A phenylalanine on a strand sits at the center of this binding site, with two aspartates to one side and a run of ring-bearing residues to the other. It belongs to the target, a polymerase nucleotidyl transferase domain-containing protein from Vibrio.

Target sequence: MNMIELREKDLLAITELAQKHLVKGTELWAYGSRVKGTALDTSDLDLVMFTPEGEVNDLPEFLSALQHSNIPIFVQIFDWNYLPQAFKDNFQLKNERLLVV

Starting minibinder, 75 residues: SAARELYLFELARKVARFIERGDDNAEEYKEILKEIKKLSPAEKKQARKYIVLILKQSASYNPEALEFVKKLLSQ

Modelled complex:
Amino acid sequence: MNMIELREKDLLAITELAQKHLVKGTELWAYGSRVKGTALDTSDLDLVMFTPEGEVNDLPEFLSALQHSNIPIFVQIFDWNYLPQAFKDNFQLKNERLLVV
Amino acid sequence: SAARELYLFELARKVARFIERGDDNAEEYKEILKEIKKLSPAEKKQARKYIVLILKQSASYNPEALEFVKKLLSQ
């Protein structure tokens, strides 16, 4: 059961692009309004990316693919490894896994 | 403080989102400016670092974006 407020069509489109562009085993986790129950249909989808140890992802390439797709919402993604500790602590209070590549 | 650092990163996210969308929304720009003007010089320096960090992870890391950030944080 997915506890993330997101249209199924958008989830499928994001999953397809993630499978095409991201290294197998990469995880995308949601935070923000769509996991807090406060999202509007137009709300951003806020994600953190976890890349498997020893692997490298091209996040700018994936974000560009999302931006050039027919997905109608803005998807913002941060690499976990470059986030400040205060953000990491706050993130861990409320989050849900969106997908695994 | 941890609360202050989170606020600065959230503000940086808002600025980066504005740049990435290519948005010319004057009301959003005014709100960002209002928040920037409340920052101390040290906080502006930290916010700039966070904005650049975010842009480097995105498709929007380019000279035009960096100049916008420089001008914004000079307010």
């Amino acid at each position: 059961m997915n506890m993330i407020e997101l249209r199924e069509k958008d989830l499928l489109a994001i999953t397809e692009l993630a499978q095409k562009h991201l290294v197998k085993g990469t995880e995308l986790w949601a935070y923000g309004s769509r996991v807090k129950g406060t999202a509007l249909d137009t709300s951003d989808l806020d994600l953190v990316m976890f890349t498997p140890e020893g692997e490298v992802n091209d996040l700018p390439e994936f974000l560009s693919a999302l931006q050039h797709s027919n997905i109608p919402i803005f998807v913002q993604i941060f690499d976990w490894n470059y986030l400040p500790q205060a953000f990491k602590d706050n993130f861990q209070l409320k989050n849900e896994r969106l997908l695994v590549v | 403080s941890a609360a202050r650092e989170l606020y600065l990163f959230e503000l940086a996210r808002k600025v980066a989102r504005f740049i990435e969308r290519g948005d010319d929304n004057a009301e959003e720009y005014k709100e960002i400016l209002k928040e920037i003007k409340k920052l101390s010089p040290a906080e502006k320096k930290q916010a700039r670092k966070y904005i650049v960090l975010i842009l480097k992870q995105s498709a929007s890391y380019n000279p035009e974006a960096l100049e916008f950030v420089k001008k914004l944080l000079s307010q």

That phenylalanine is the target's F78, and the binder faces it with helices 1 and 3. All structures and effects here come from computation, not experiment. Each trial mutates the current lead, initially the starting design, and is compared with it. Mutated positions always belong to the binder.

## Trial 1: positions 56 and 57

In helix 3, K56 grazes the target's P60, while Q57 hydrogen-bonds to the target's D79 backbone and rests on Y82. Do K to F at position 56 and Q to F at position 57 leave predicted binding intact?

Result: No, they impair it. F56 still only grazes P60, and F57 lies against the target's L59 and Y82. A phenyl ring cannot hydrogen-bond as glutamine does, which may explain the decline, though neither mutation is tested alone.

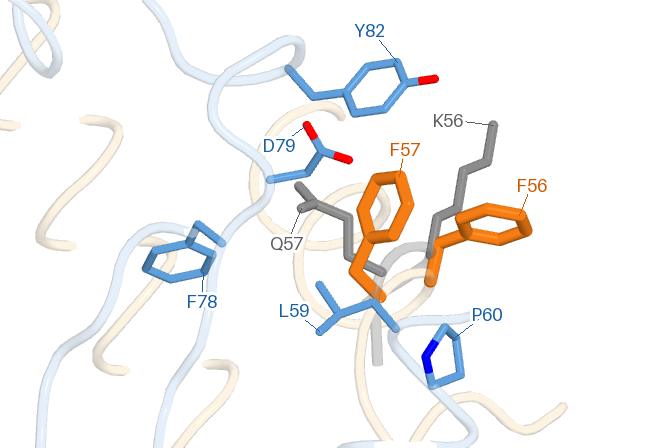
K to F at position 56 and Q to F at position 57 near target L59, P60, D79 and Y82, with old side chains gray, new ones orange and target residues blue. Here and below, any dashes link polar atoms that lie close in one sampled model; some don't hold up in repeat predictions, and the text doesn't count them.

## Trial 2: position 17

R17, in helix 1, forms a salt bridge with the target's D44 and leans on F74. Is R to Y at position 17 likely to make the binder stickier?

Result: No, likely less sticky. The complex cannot be placed reliably, but losing the positive charge beside D44 is a plausible cause.

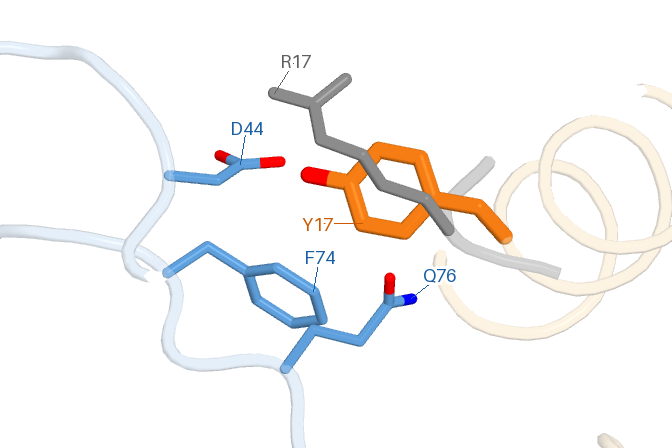
R to Y at position 17, with target D44, F74 and Q76.

## Trial 3: position 20

One turn along, E20 lies against the target's F74. Is E to M at position 20 likely to hurt the interaction?

Result: No, it should help, and this becomes the current lead. M20 keeps the F74 contact, and the binder's F9 now reaches the target's F78. Removing a negative charge beside an aromatic ring may be what matters.

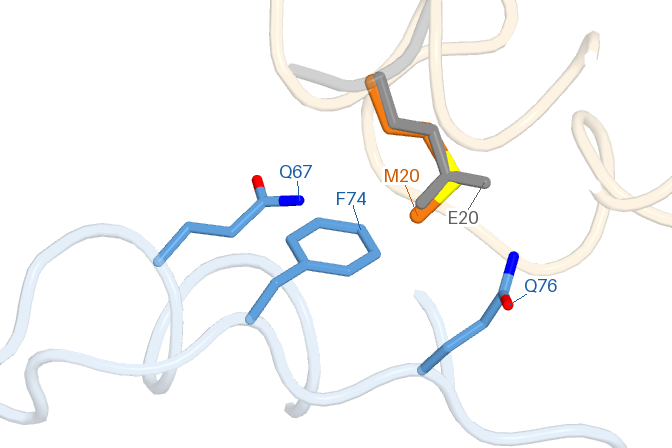
E to M at position 20, with target Q67, F74 and Q76.

## Trial 4: positions 49 and 58

K49, in helix 3, has no lasting target contact, and the loop residue S58 brushes the target's P60 and L63. Would skipping K to E at position 49 with S to L at position 58 mean missing a better binder?

Result: No, predicted binding falls sharply. L58 settles on L63 and its neighbors gain contacts, but the binder's F9 leaves the target's F78. The larger loop residue may shift the binder, or the charge reversal may cost something despite making no steady contact.

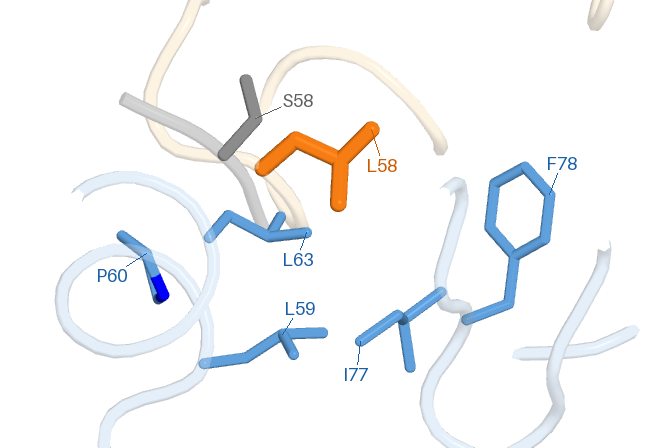
S to L at position 58, with target P60, L63 and F78.

## Trial 5: position 2

A2, at the start of helix 1, only skims the target's A86. Is the variant with A to R at position 2 predicted to bind more strongly?

Result: No, it appears comparable, and the lead stays. R2 meets A86 and forms a salt bridge with the target's D89. Such an exposed ion pair probably gains little over contact with water.

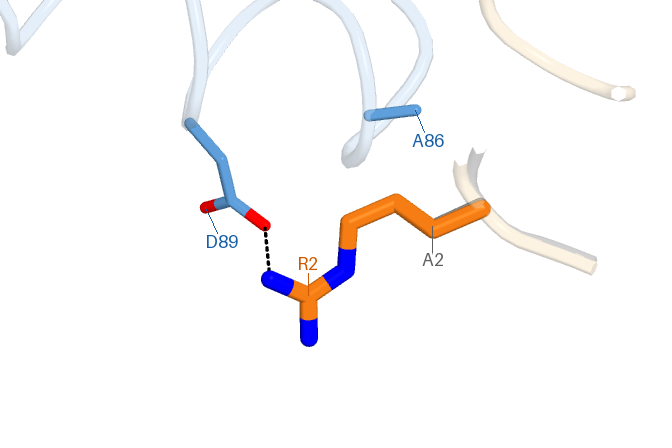
A to R at position 2, with target A86 and D89.

## Trial 6: position 13

R13, midway along helix 1, pairs with the target's D46, hydrogen-bonds to Q76 and lies on F78. Does R to E at position 13 leave predicted binding intact?

Result: No, it impairs it severely. E13 still touches F78 but puts a negative charge close to D46. Repulsion is the likely cause, and a new salt bridge from the binder's R17 to D46 does not make up for it.

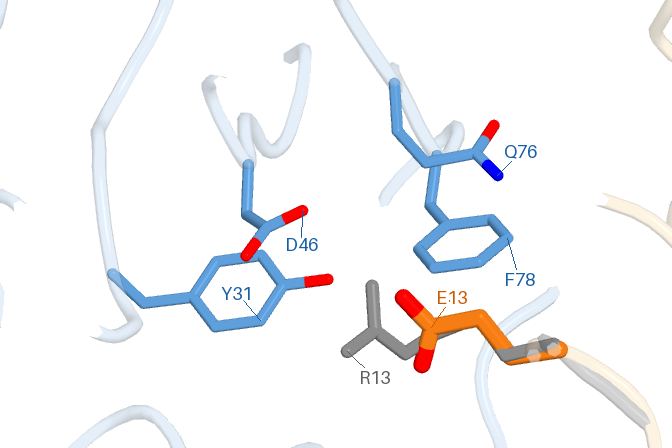
R to E at position 13, with target D46, Q76 and F78.

## Trial 7: positions 2 and 50

A2 skims the target's A86, and Y50, in helix 3, rests on the target's P84. Are A to R at position 2 and Y to F at position 50 likely to make the binder stickier?

Result: No, likely unchanged, so neither is kept. R2 again pairs with the target's D89, and F50 stays on P84. The ring seems sufficient without its hydroxyl.

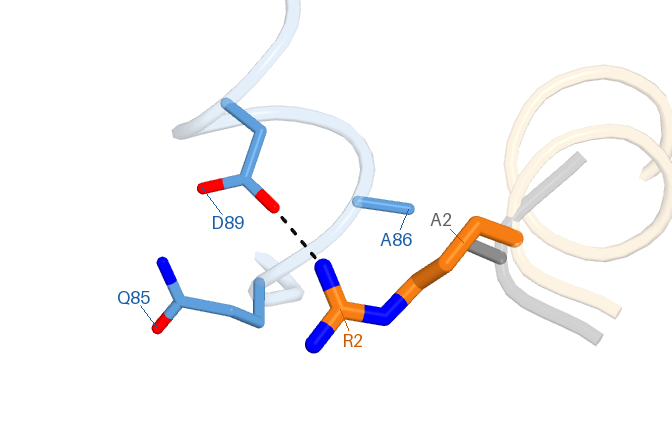
A to R at position 2, with target Q85, A86 and D89.

## Trial 8: positions 6 and 13

L6, in helix 1, nestles against the target's A86, F87 and N90, while R13 engages D46, Q76 and F78. Are L to W at position 6 and R to Q at position 13 likely to hurt the interaction?

Result: Yes, likely a great deal, and no dependable pose emerges. Tryptophan may be too bulky, and glutamine lacks the charge to complement D46. Either could be responsible.

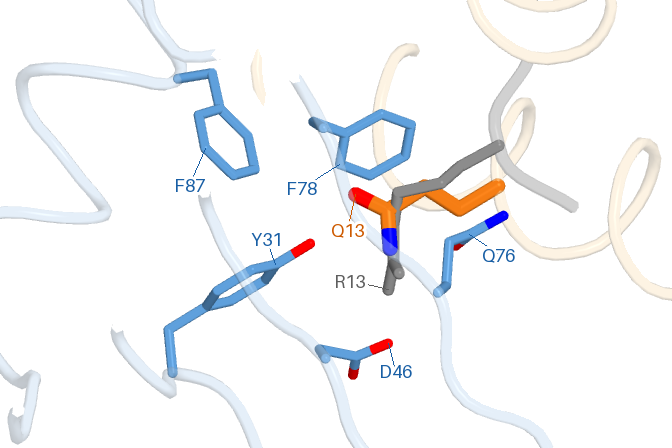
R to Q at position 13, with target D46, Q76 and F78.

## Trial 9: positions 10 and 17

E10, in helix 1, just reaches the target's F87, and R17 contacts D44 and F74. Would skipping E to D at position 10 with R to Q at position 17 mean missing a better binder?

Result: No, predicted binding drops steeply and the pose is uncertain. Glutamine, like tyrosine earlier, cannot form the salt bridge to D44. Aspartate also suits helices poorly and may add to the loss.

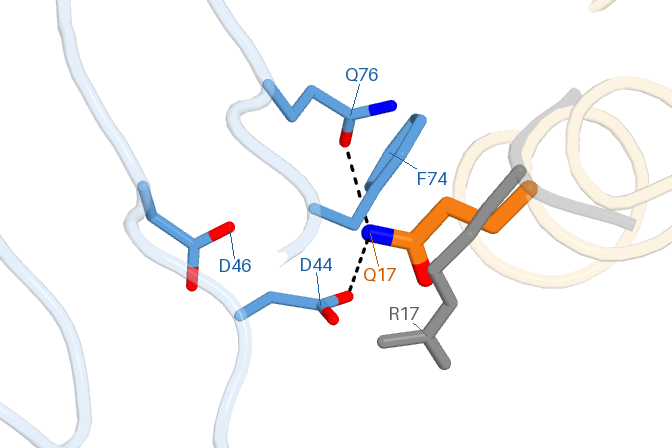
R to Q at position 17, with target D44, D46 and F74.

## Trial 10: positions 20 and 58

M20 touches the target's F74, and S58 brushes P60 and L63. Is the variant with M to F at position 20 and S to Y at position 58 predicted to bind more strongly?

Result: No, it appears weaker. F20 adds the target's Q67, while Y58 lies on L63 and hydrogen-bonds to Q76. These extra contacts do not explain the decline, although both losing variants at position 58 put a larger residue there.

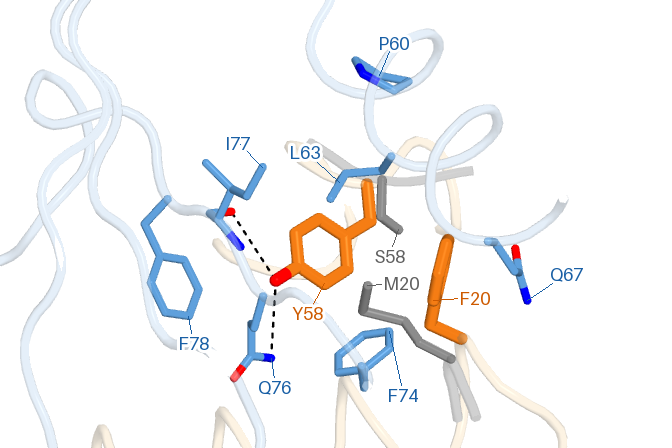
M to F at position 20 and S to Y at position 58, with target L63, Q67, F74 and Q76.

## Trial 11: positions 10 and 54

E10 just reaches the target's F87, and I54, in helix 3, sits on F78. Do E to L at position 10 and I to L at position 54 leave predicted binding intact?

Result: No, they impair it badly. L10 meets F87 and L54 stays on F78, but the binder's R13 loses its hydrogen bond to the target's Q76. Leucine branches farther from the backbone than isoleucine and may fit F78 poorly, though this pair cannot settle the cause.

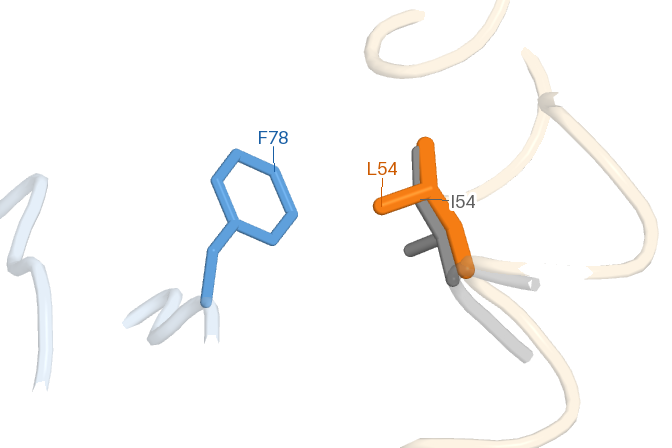
I to L at position 54, with target F78.

## Trial 12: positions 9 and 54

F9, in helix 1, fits among the target's F78, L83, P84 and F87, and I54 also touches F78. Are F to V at position 9 and I to T at position 54 likely to make the binder stickier?

Result: No, likely far less sticky, with no trustworthy pose. Valine is much smaller and threonine more polar, so together they probably weaken the hydrophobic center of the interface.

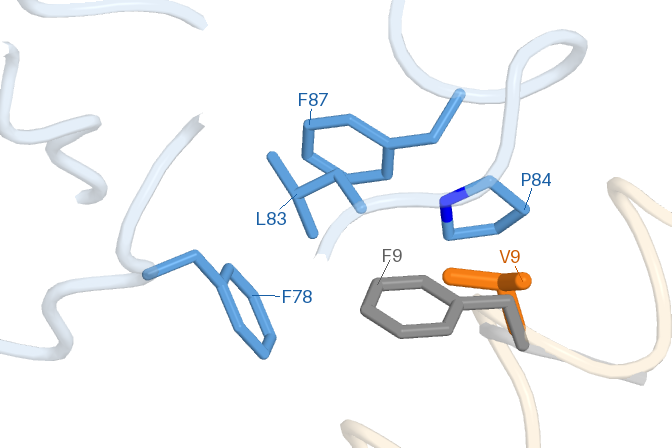
F to V at position 9, with target F78, L83, P84 and F87.

## Trial 13: positions 13 and 42

R13 engages the target's D46, Q76 and F78, while A42, in helix 3, makes no stable target contact. Are R to K at position 13 and A to E at position 42 likely to hurt the interaction?

Result: No, they should help, and both enter the current lead. K13 hydrogen-bonds to the target's Y31 and lies on F78, with no salt bridge to D46 in this model. Lysine may fit better while keeping a positive charge in this acidic area. E42 stays clear of the target, but an indirect contribution is possible.

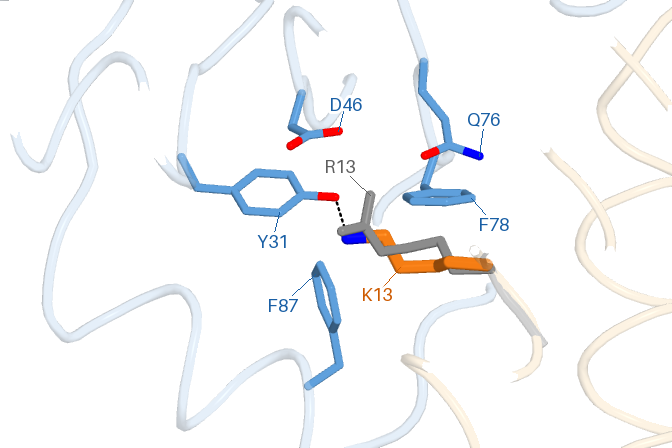
R to K at position 13, with target Y31, D46 and F78.

## Trial 14: positions 10 and 50

E10 just reaches the target's F87, and Y50 rests on P84. Would skipping E to L at position 10 with Y to F at position 50 mean missing a better binder?

Result: Yes, predicted binding improves greatly, and this becomes the current lead. L10 sits against F87 and F50 stays on P84. The binder's E5 gains contact with the target's P84 and A86, including a hydrogen bond to the A86 backbone, while K13 loses its bond to Y31.

Since F50 made no apparent difference in trial 7, a hydrophobic partner for F87 is the likelier source of the gain. That would point to L54 as the problem in trial 11, though the backgrounds differ and L10 is never tested alone.

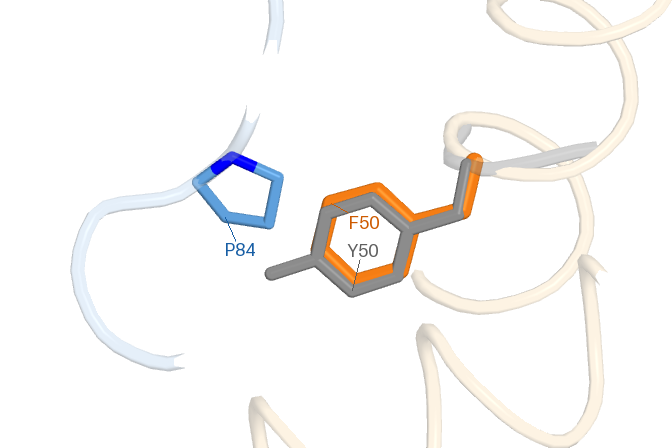
Y to F at position 50, with target P84.

## Trial 15: positions 20 and 54

M20 touches the target's F74, and I54 sits on F78. Is the variant with M to I at position 20 and I to V at position 54 predicted to bind more strongly?

Result: No, it appears comparable, and the lead stays. Both contacts persist. Valine shares isoleucine's branch next to the backbone and is nonpolar, which may be what position 54 needs.

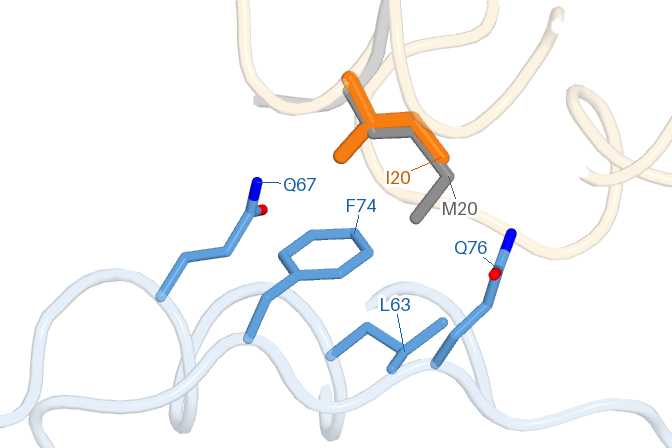
M to I at position 20, with target Q67, F74 and Q76.

## Trial 16: position 20

M20 still lies against the target's F74. Does M to S at position 20 leave predicted binding intact?

Result: Yes, essentially untouched, and the lead keeps methionine. S20 still contacts F74, and the binder's K13 gains a backbone hydrogen bond with the target's Q76. Since serine suffices, the gain in trial 3 probably owes more to removing glutamate than to adding hydrophobic bulk.

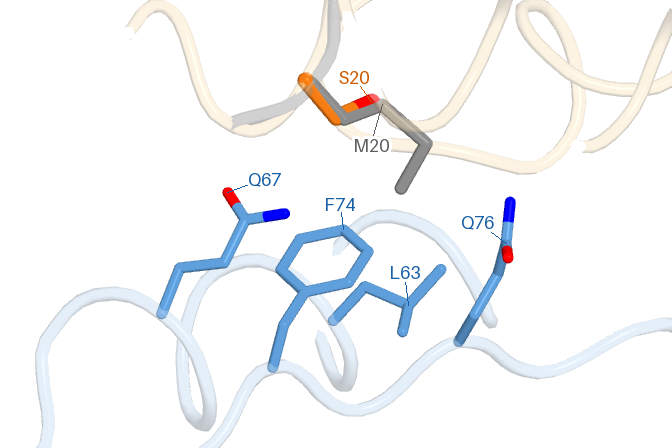
M to S at position 20, with target Q67, F74 and Q76.

## What this target wants

The best design is the lead from trial 14, predicted to bind far better than the start. It carries L10, K13, M20, E42 and F50.

Final sequence: SAARELYLFLLAKKVARFIMRGDDNAEEYKEILKEIKKLSPEEKKQARKFIVLILKQSASYNPEALEFVKKLLSQ

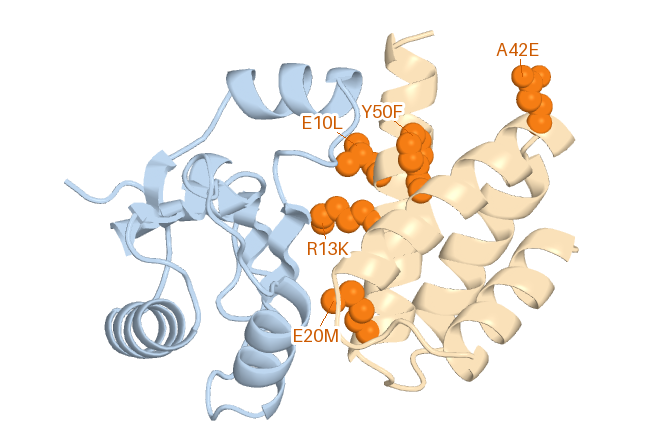
The final complex, with the target pale blue, the binder pale orange and side chains that differ from the start as orange spheres.

The predictions favor a hydrophobic center, with the binder's L6, F9 and L10 gathered around the target's F87, and F9 also reaching F78, L83 and P84. Helix 3 supports this with an aromatic ring at position 50 on the target's P84, isoleucine or valine at 54 on F78, and glutamine at 57 bonded to the D79 backbone.

They also favor positive side chains at binder positions 13 and 17. In the confidently modelled final complex, K13 forms a salt bridge with the target's D46, and R17 with D44. Position 20 does best uncharged, with methionine, isoleucine and serine faring alike, while an extra salt bridge from position 2 adds nothing evident.

The clearest things to avoid are a negative charge at binder position 13 and loss of the positive charge at 17. On the weaker evidence of paired mutations, the predictions also discourage bulk at 6 or 58, a small residue at 9, leucine or threonine at 54, and phenylalanines at 56 and 57.